Scientist: The target is an excisionase family DNA binding protein from Amycolatopsis, possibly just one domain of it: MRIATRAGRPAHYTISQAASMLGVGEPRIHRAIRLGTLRAERRNGRLVIPAPALIKLLGRPMVGGAG

The starting nanobody, numbered sequentially along its chain, is: QVQLVESGGGLVQTGGSLRLSCAASGRTSSNLAMGWFRQAPGKEREFVSSIVLLGDIMFYANSVKGRFTISRDNAKNTVYLQMNSLKAEDTAVYYCAANTRGLYGVITAATYDYWGQGTQVTVSS

Predicted starting complex, target first:
Amino acid sequence: MRIATRAGRPAHYTISQAASMLGVGEPRIHRAIRLGTLRAERRNGRLVIPAPALIKLLGRPMVGGAG
Amino acid sequence: QVQLVESGGGLVQTGGSLRLSCAASGRTSSNLAMGWFRQAPGKEREFVSSIVLLGDIMFYANSVKGRFTISRDNAKNTVYLQMNSLKAEDTAVYYCAANTRGLYGVITAATYDYWGQGTQVTVSS
């Protein structure tokens, strides 16, 4: 799988930004972090999602269907 | 509801180029990702490329090895697939797809809830 992004992509996303990109509520982002399916970091006291972690989640084959 | 209409398919010789278009209409503000899949006779539908619309994150199957480029025109709700250096193995019906129900993978056909009718691409020697 080859992945490309538009120039100027942020290195990290806020929880709100990740939720918006994935089209889910913030509780689902927090659940993914708690379960270990989405890596998060603290920066300046703020929980953020590294861009590579979000991209890795997006690029996974889906098991159990959209549904 | 979203409607997707593909265009730009046709007959082309090996090494040639084609540009596919996918025009989206209807409730397009719900689109989270759009993508291209292809299906050759007797084969399973195969992921080709996709784009996550917020942030323009683009994904490509290994089989298209820098030969294909996905892009979009926000003003027209249209996604493009530029196909260069075409090979006989690229012969297939190409389908445009849209995800409106939340992303948890953009390379799997099951995550896409709207599909176009397909456009034939035929690459001859």

Colleague: Every structure and every effect on binding here is computed from a model of the interface, not measured.

Scientist: What happens with Leu54 to Ile and Asp56 to Asn in the nanobody's CDR2 loop, plus Tyr104 to Phe and Gly105 to Ser in CDR3?

Colleague: This variant is a better predicted binder and becomes the baseline. Phe104 keeps tyrosine's contact with target Leu57 and adds Val24 and Arg28. Ser105 hydrogen-bonds to the target's Arg60 backbone and meets Met62, where glycine made little contact. Position 56 trades a salt bridge with target Arg6 for a backbone hydrogen bond to Arg9, while Ile54 keeps Met21 but loses Ser20. No single swap can take the credit.

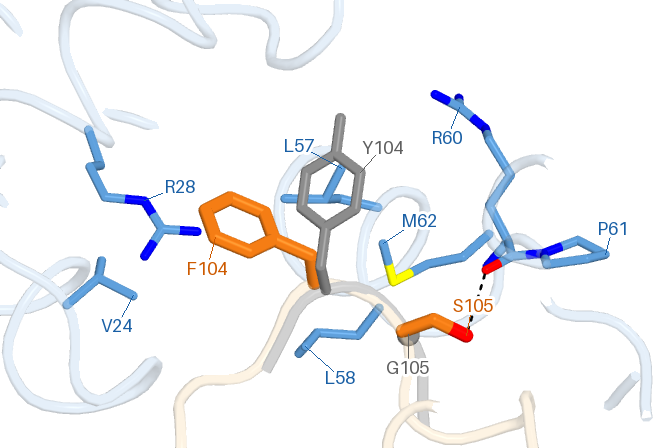
Tyr104 to Phe and Gly105 to Ser near target Val24, Arg28, Leu57 and Arg60, with old side chains gray, new ones orange and target residues blue. The close-ups each come from a single predicted structure, whose polar contacts are dashed; only those that persist from model to model count as bonds in the text.

Scientist: How about Leu32 to Ser in CDR1, with Leu103 to Ala and Ile107 to Trp in CDR3?

Colleague: Predicted binding falls sharply, and no reliable docking emerges. In the baseline, Leu32 touches target Gly23, Leu103 lies against Leu22 and Leu58, and Ile107 covers Gly59 to Pro61. Shrinking the leucines may remove useful nonpolar surface, and tryptophan may be too bulky.

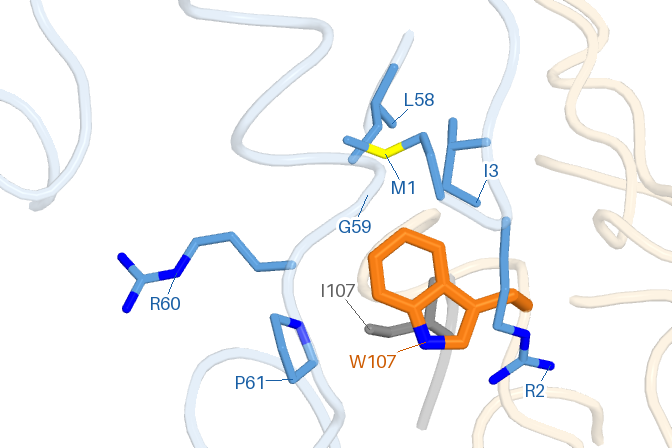
Ile107 to Trp near target Gly59, Arg60 and Pro61.

Scientist: And Leu32 to Lys, Ser105 to Asp and Thr108 to Ala?

Colleague: That is a much poorer predicted binder, with no dependable placement. Ser105 and Thr108 hydrogen-bond to the target backbone at Arg60 and Met62 respectively, and these swaps remove their hydroxyls. Charge at 32 or 105 could also be costly to bury.

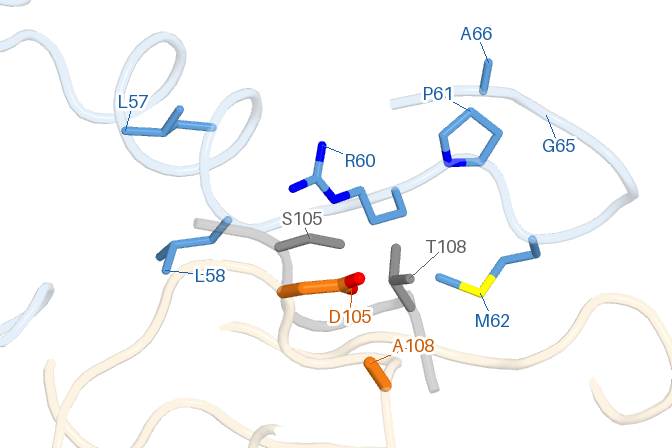
Ser105 to Asp and Thr108 to Ala near target Arg60, Pro61 and Met62.

Scientist: What does Phe59 to Pro do in CDR2?

Colleague: It is predicted to diminish binding greatly, leaving the docking uncertain. Phe59 rests against target Met1, Ile3, Ile55, Leu58 and Gly59, a largely hydrophobic patch. Proline probably cannot cover it, and may distort the nanobody's backbone too.

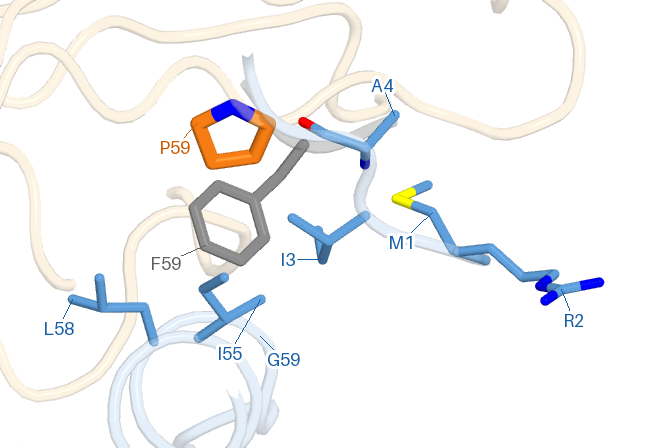
Phe59 to Pro near target Ile3, Ile55, Leu58 and Gly59.

Scientist: Suppose we combine Gly55 to Tyr, Val106 to Ile and Ile107 to Tyr?

Colleague: The result is a far poorer predicted binder. Tyr55 reaches target Pro10, Tyr13 and Met21, where glycine only grazed Arg9, but the nanobody shifts. Ile106 keeps the backbone bond to target Leu58 without valine's packing, Tyr107 loses Arg60 and Pro61, and the hydrogen bonds from Ser105 and Thr108 disappear. Added bulk seems to displace CDR3.

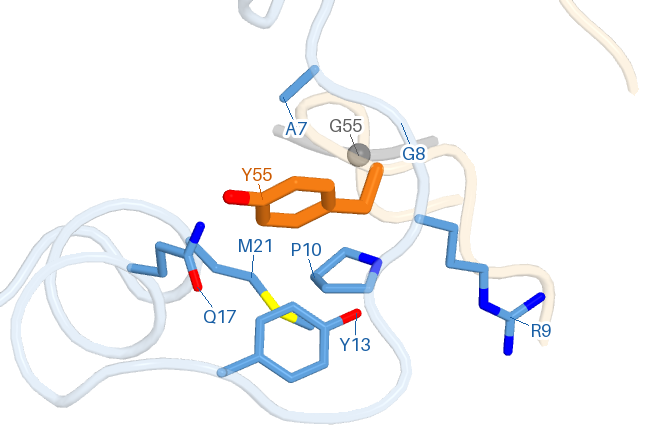
Gly55 to Tyr near target Pro10, Tyr13 and Met21.

Scientist: What about Phe104 to Tyr, Ser105 to Gly, Ile107 to Thr and Thr108 to Arg?

Colleague: They are predicted to diminish binding severely, and the complex cannot be modelled with confidence. The baseline residues touch target Val24, Arg28, Leu57 and the stretch from Gly59 to Met62. Losing Ser105's hydroxyl while making its neighbours more polar plausibly disrupts that fit.

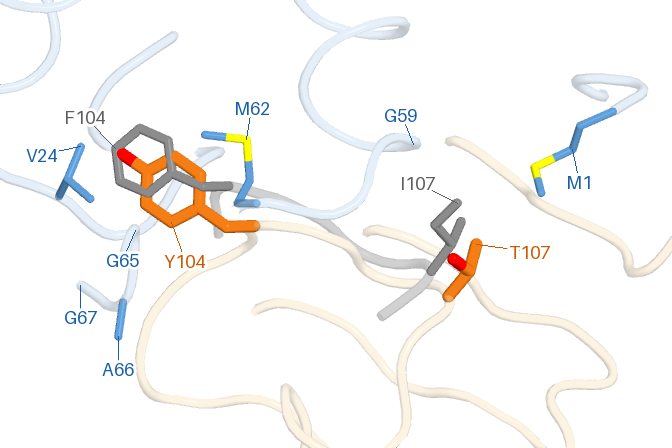
Phe104 to Tyr and Ile107 to Thr near target Val24, Gly59 and Met62.

Scientist: How do Asn56 to Trp, Leu103 to Phe and Thr108 to Ile fare?

Colleague: They are predicted to boost binding, so this is the new baseline. Phe103 preserves leucine's backbone bond to target Leu22 and its contacts with Leu22 and Leu58. Ile108 gives up threonine's hydrogen bond but spreads across target Pro61, Met62 and Val63, all nonpolar. Trp56 loses the Arg9 bond and finds no stable partner, so the gain likely comes from CDR3.

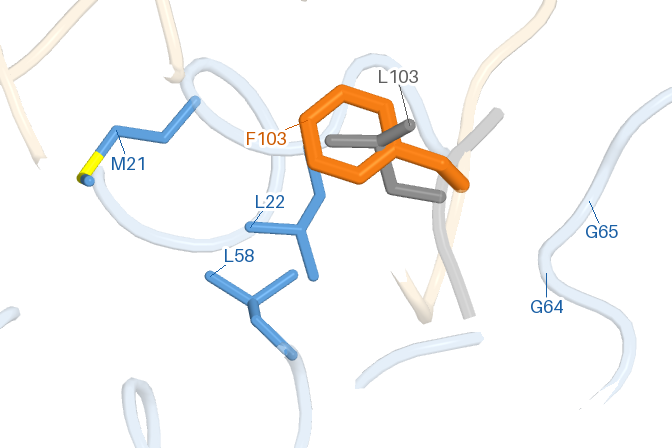
Leu103 to Phe near target Leu22 and Leu58.

Scientist: From there, what of Phe103 to Leu, Phe104 to Tyr and Ile107 to Thr?

Colleague: This is a much poorer predicted binder. Leu103 keeps the same partners, but Tyr104 exchanges broad packing against target Leu22, Val24, Arg28, Ile29, Ala32 and Leu57 for a hydrogen bond to Arg28. Thr107 bonds to the target's Arg60 backbone and loses Pro61. The new polar bonds apparently don't repay the lost packing.

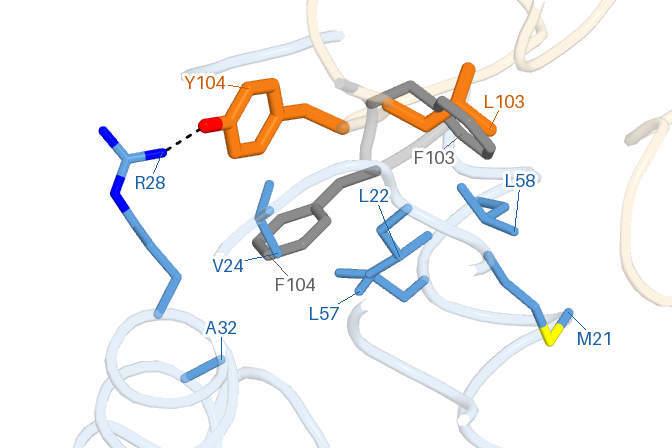
Phe104 to Tyr and Phe103 to Leu near target Leu22, Val24, Arg28 and Leu57.

Scientist: And Thr111 to Asn alone, in CDR3?

Colleague: Predicted binding drops steeply. In this baseline, Thr111 hydrogen-bonds to the backbone of target Gly64, whereas asparagine only brushes Val63. Both are polar, so threonine's particular shape may matter.

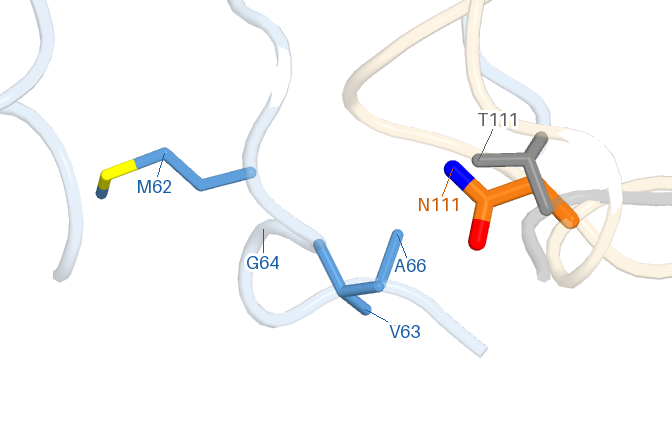
Thr111 to Asn near target Val63 and Gly64.

Scientist: What does Trp56 to Asn do?

Colleague: It gives a better predicted binder and is kept as the baseline. Tryptophan had no lasting contact, while Asn56 restores the backbone hydrogen bond to target Arg9. A small polar residue seems to suit this loop better than an unpartnered ring.

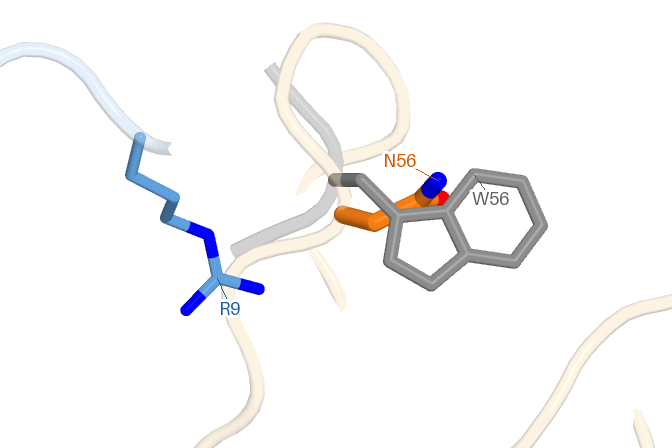
Trp56 to Asn near target Arg9.

Scientist: Now take Phe103 to Leu, Phe104 to Tyr, Ser105 to Gly and Ile107 to Thr together.

Colleague: The combination is predicted to diminish binding heavily, with no trustworthy docking. It alters the rings lying against target Leu22, Val24, Leu57 and Leu58, removes the hydroxyl that bonds to Arg60, and makes the residue beside Pro61 polar. Less hydrophobic contact is again a plausible cause.

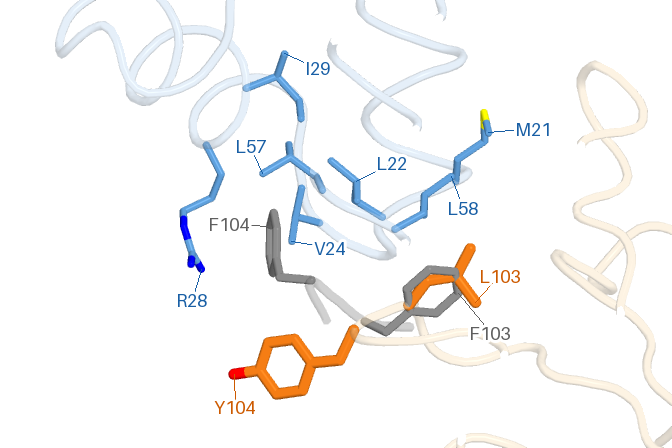
Phe104 to Tyr and Phe103 to Leu near target Leu22, Val24, Leu57 and Leu58.

Scientist: What comes of Leu32 to Phe, Ile54 to Gln, Ile57 to Leu and Gly102 to Arg?

Colleague: A far poorer predicted binder. Phe32 moves from target Gly23 to Leu22 and Leu58, while Phe103 loses Leu58 and its backbone bond to Leu22, as though crowded out. Gln54 gains a hydrogen bond to target Ser20 and Arg102 meets Val24, but Leu57 and Asn56 both lose hold of target Arg9.

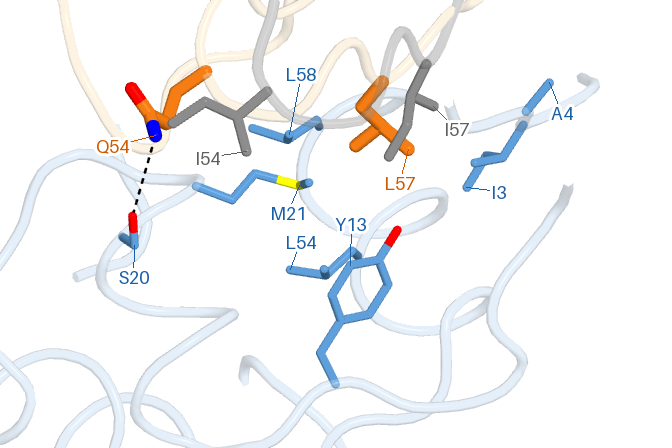
Ile57 to Leu and Ile54 to Gln near target Ser20 and Met21.

Scientist: How about Val52 to Ile, Asn56 to Met and Arg101 to Leu?

Colleague: Together they are predicted to diminish binding greatly. Ile52 and Leu101 reach target Leu58 and Leu22, where the old residues made little contact, and Met56 trades the Arg9 bond for contact with Arg6. Yet Phe103 loses Leu58, and its backbone bond to Leu22 passes to Gly102. That rearrangement of CDR3 may outweigh the additions.

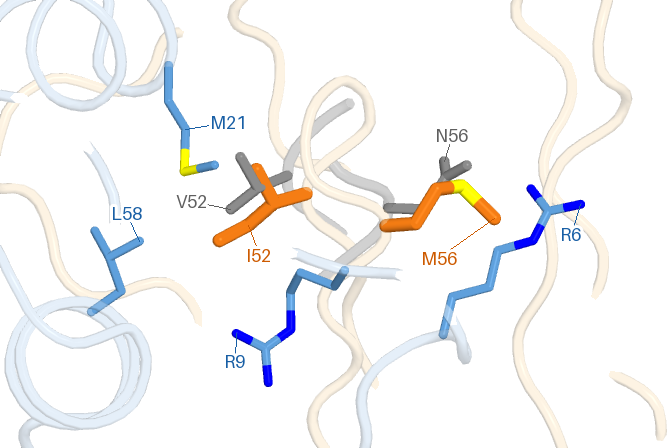
Asn56 to Met and Val52 to Ile near target Arg6, Arg9 and Leu58.

Scientist: What about Phe103 to Tyr by itself?

Colleague: That makes a poorer predicted binder. Tyrosine retains the contacts with target Leu22 and Leu58 and even adds a hydrogen bond to the Met21 backbone, so the contacts don't explain the decline. Burying a hydroxyl among these leucines may cost more than the bond returns.

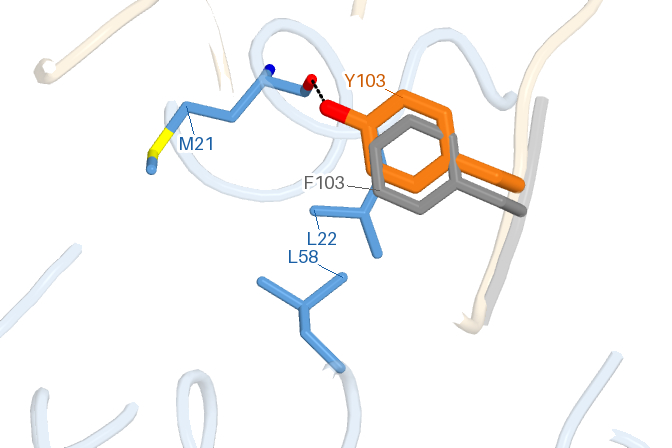
Phe103 to Tyr near target Met21, Leu22 and Leu58.

Scientist: And Gly102 to Gln, in CDR3?

Colleague: Predicted binding is much diminished. Glycine skims target Leu22, Gly23 and Val24; glutamine presses against Val24, and the nanobody's Phe104 loses contact with target Arg28. A side chain here may disturb how the loop sits.

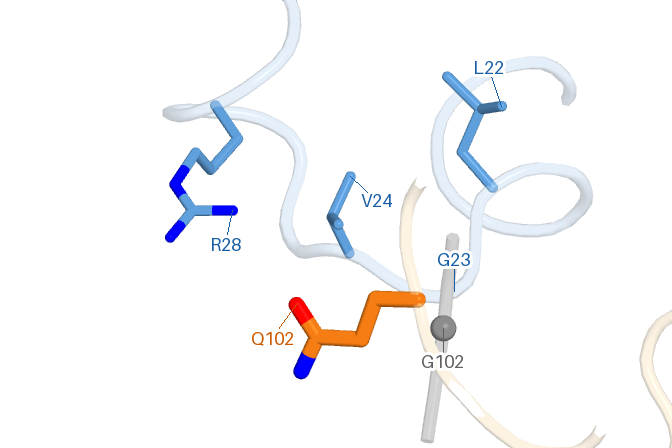
Gly102 to Gln near target Gly23, Val24 and Arg28.

Scientist: What does Arg101 to Thr do next door?

Colleague: Predicted binding is essentially unchanged, and the baseline keeps arginine. Either residue only grazes target Gly23, so the positive charge appears to contribute little.

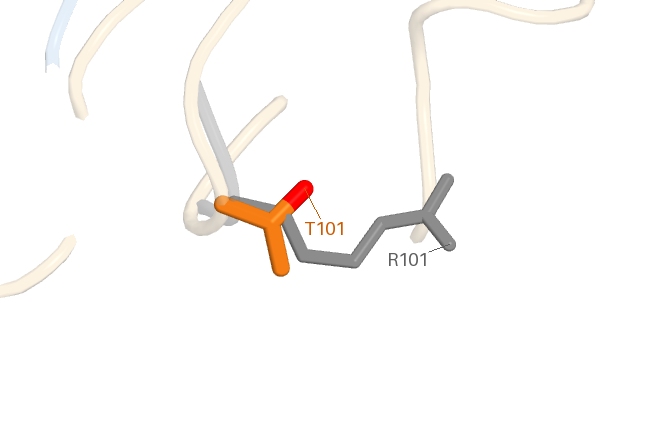
Arg101 to Thr, with no target residue close enough to be drawn.

Scientist: And Gly102 to Thr?

Colleague: It is a far poorer predicted binder, with no convincing placement on the target. Like glutamine, and arginine in its combined variant, threonine adds a side chain beside target Leu22 to Val24. The loop may need glycine's small size or its backbone freedom.

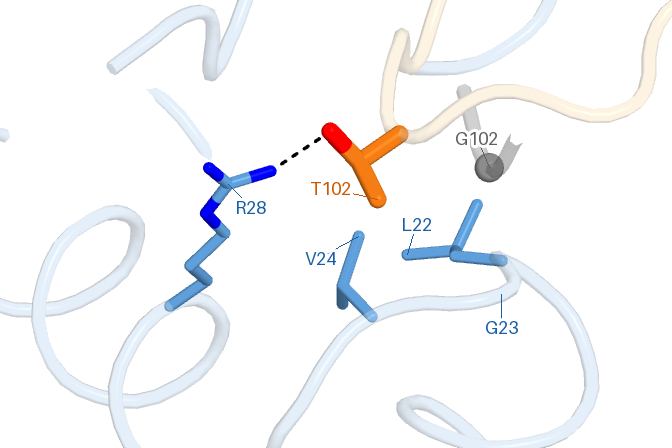
Gly102 to Thr near target Leu22, Gly23 and Val24.

Scientist: Which design comes out best overall?

Colleague: The one carrying Leu54 to Ile, Asp56 to Asn, Leu103 to Phe, Tyr104 to Phe, Gly105 to Ser and Thr108 to Ile. It is a far better predicted binder than the start, with a confidently modelled interface: QVQLVESGGGLVQTGGSLRLSCAASGRTSSNLAMGWFRQAPGKEREFVSSIVLIGNIMFYANSVKGRFTISRDNAKNTVYLQMNSLKAEDTAVYYCAANTRGFFSVIIAATYDYWGQGTQVTVSS

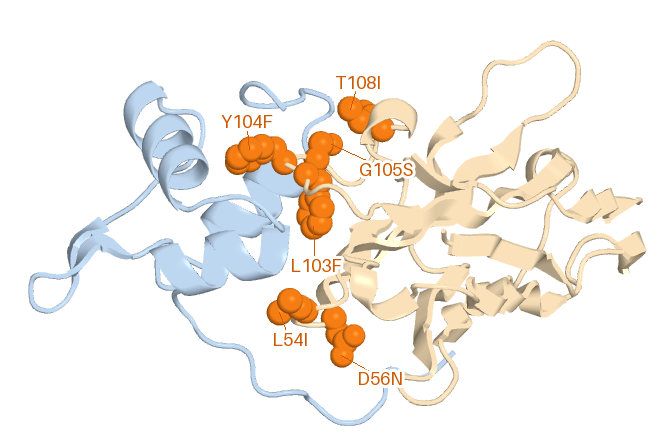
The whole final complex, with the target pale blue, the nanobody pale orange and side chains that differ from the start as orange spheres.

Scientist: So what does this target want from a binder?

Colleague: The predictions favor hydrophobic coverage held in register by hydrogen bonds to the target's backbone. In CDR3, that means Phe103 against target Leu22 and Leu58, Phe104 against Val24 and Leu57, Val106 against Leu58, and isoleucines at 107 and 108 around Pro61. Positions 103 and 106 pair their backbones with target Leu22 and Leu58, and Ser105 bonds to Arg60. In CDR2, they favor Phe59 against target Ile55 and Leu58, isoleucines at 54 and 57 against Met21, and Asn56 beside Arg9.

They also favor keeping Gly102 and Thr111, while position 101 tolerates threonine. They disfavor proline at 59, tyrosine at 103, and combinations that make CDR3 more polar or displace it. Many positions change only in groups, so their individual preferences are less certain, but a new contact is repeatedly predicted to be a poor trade when it disturbs the existing fit.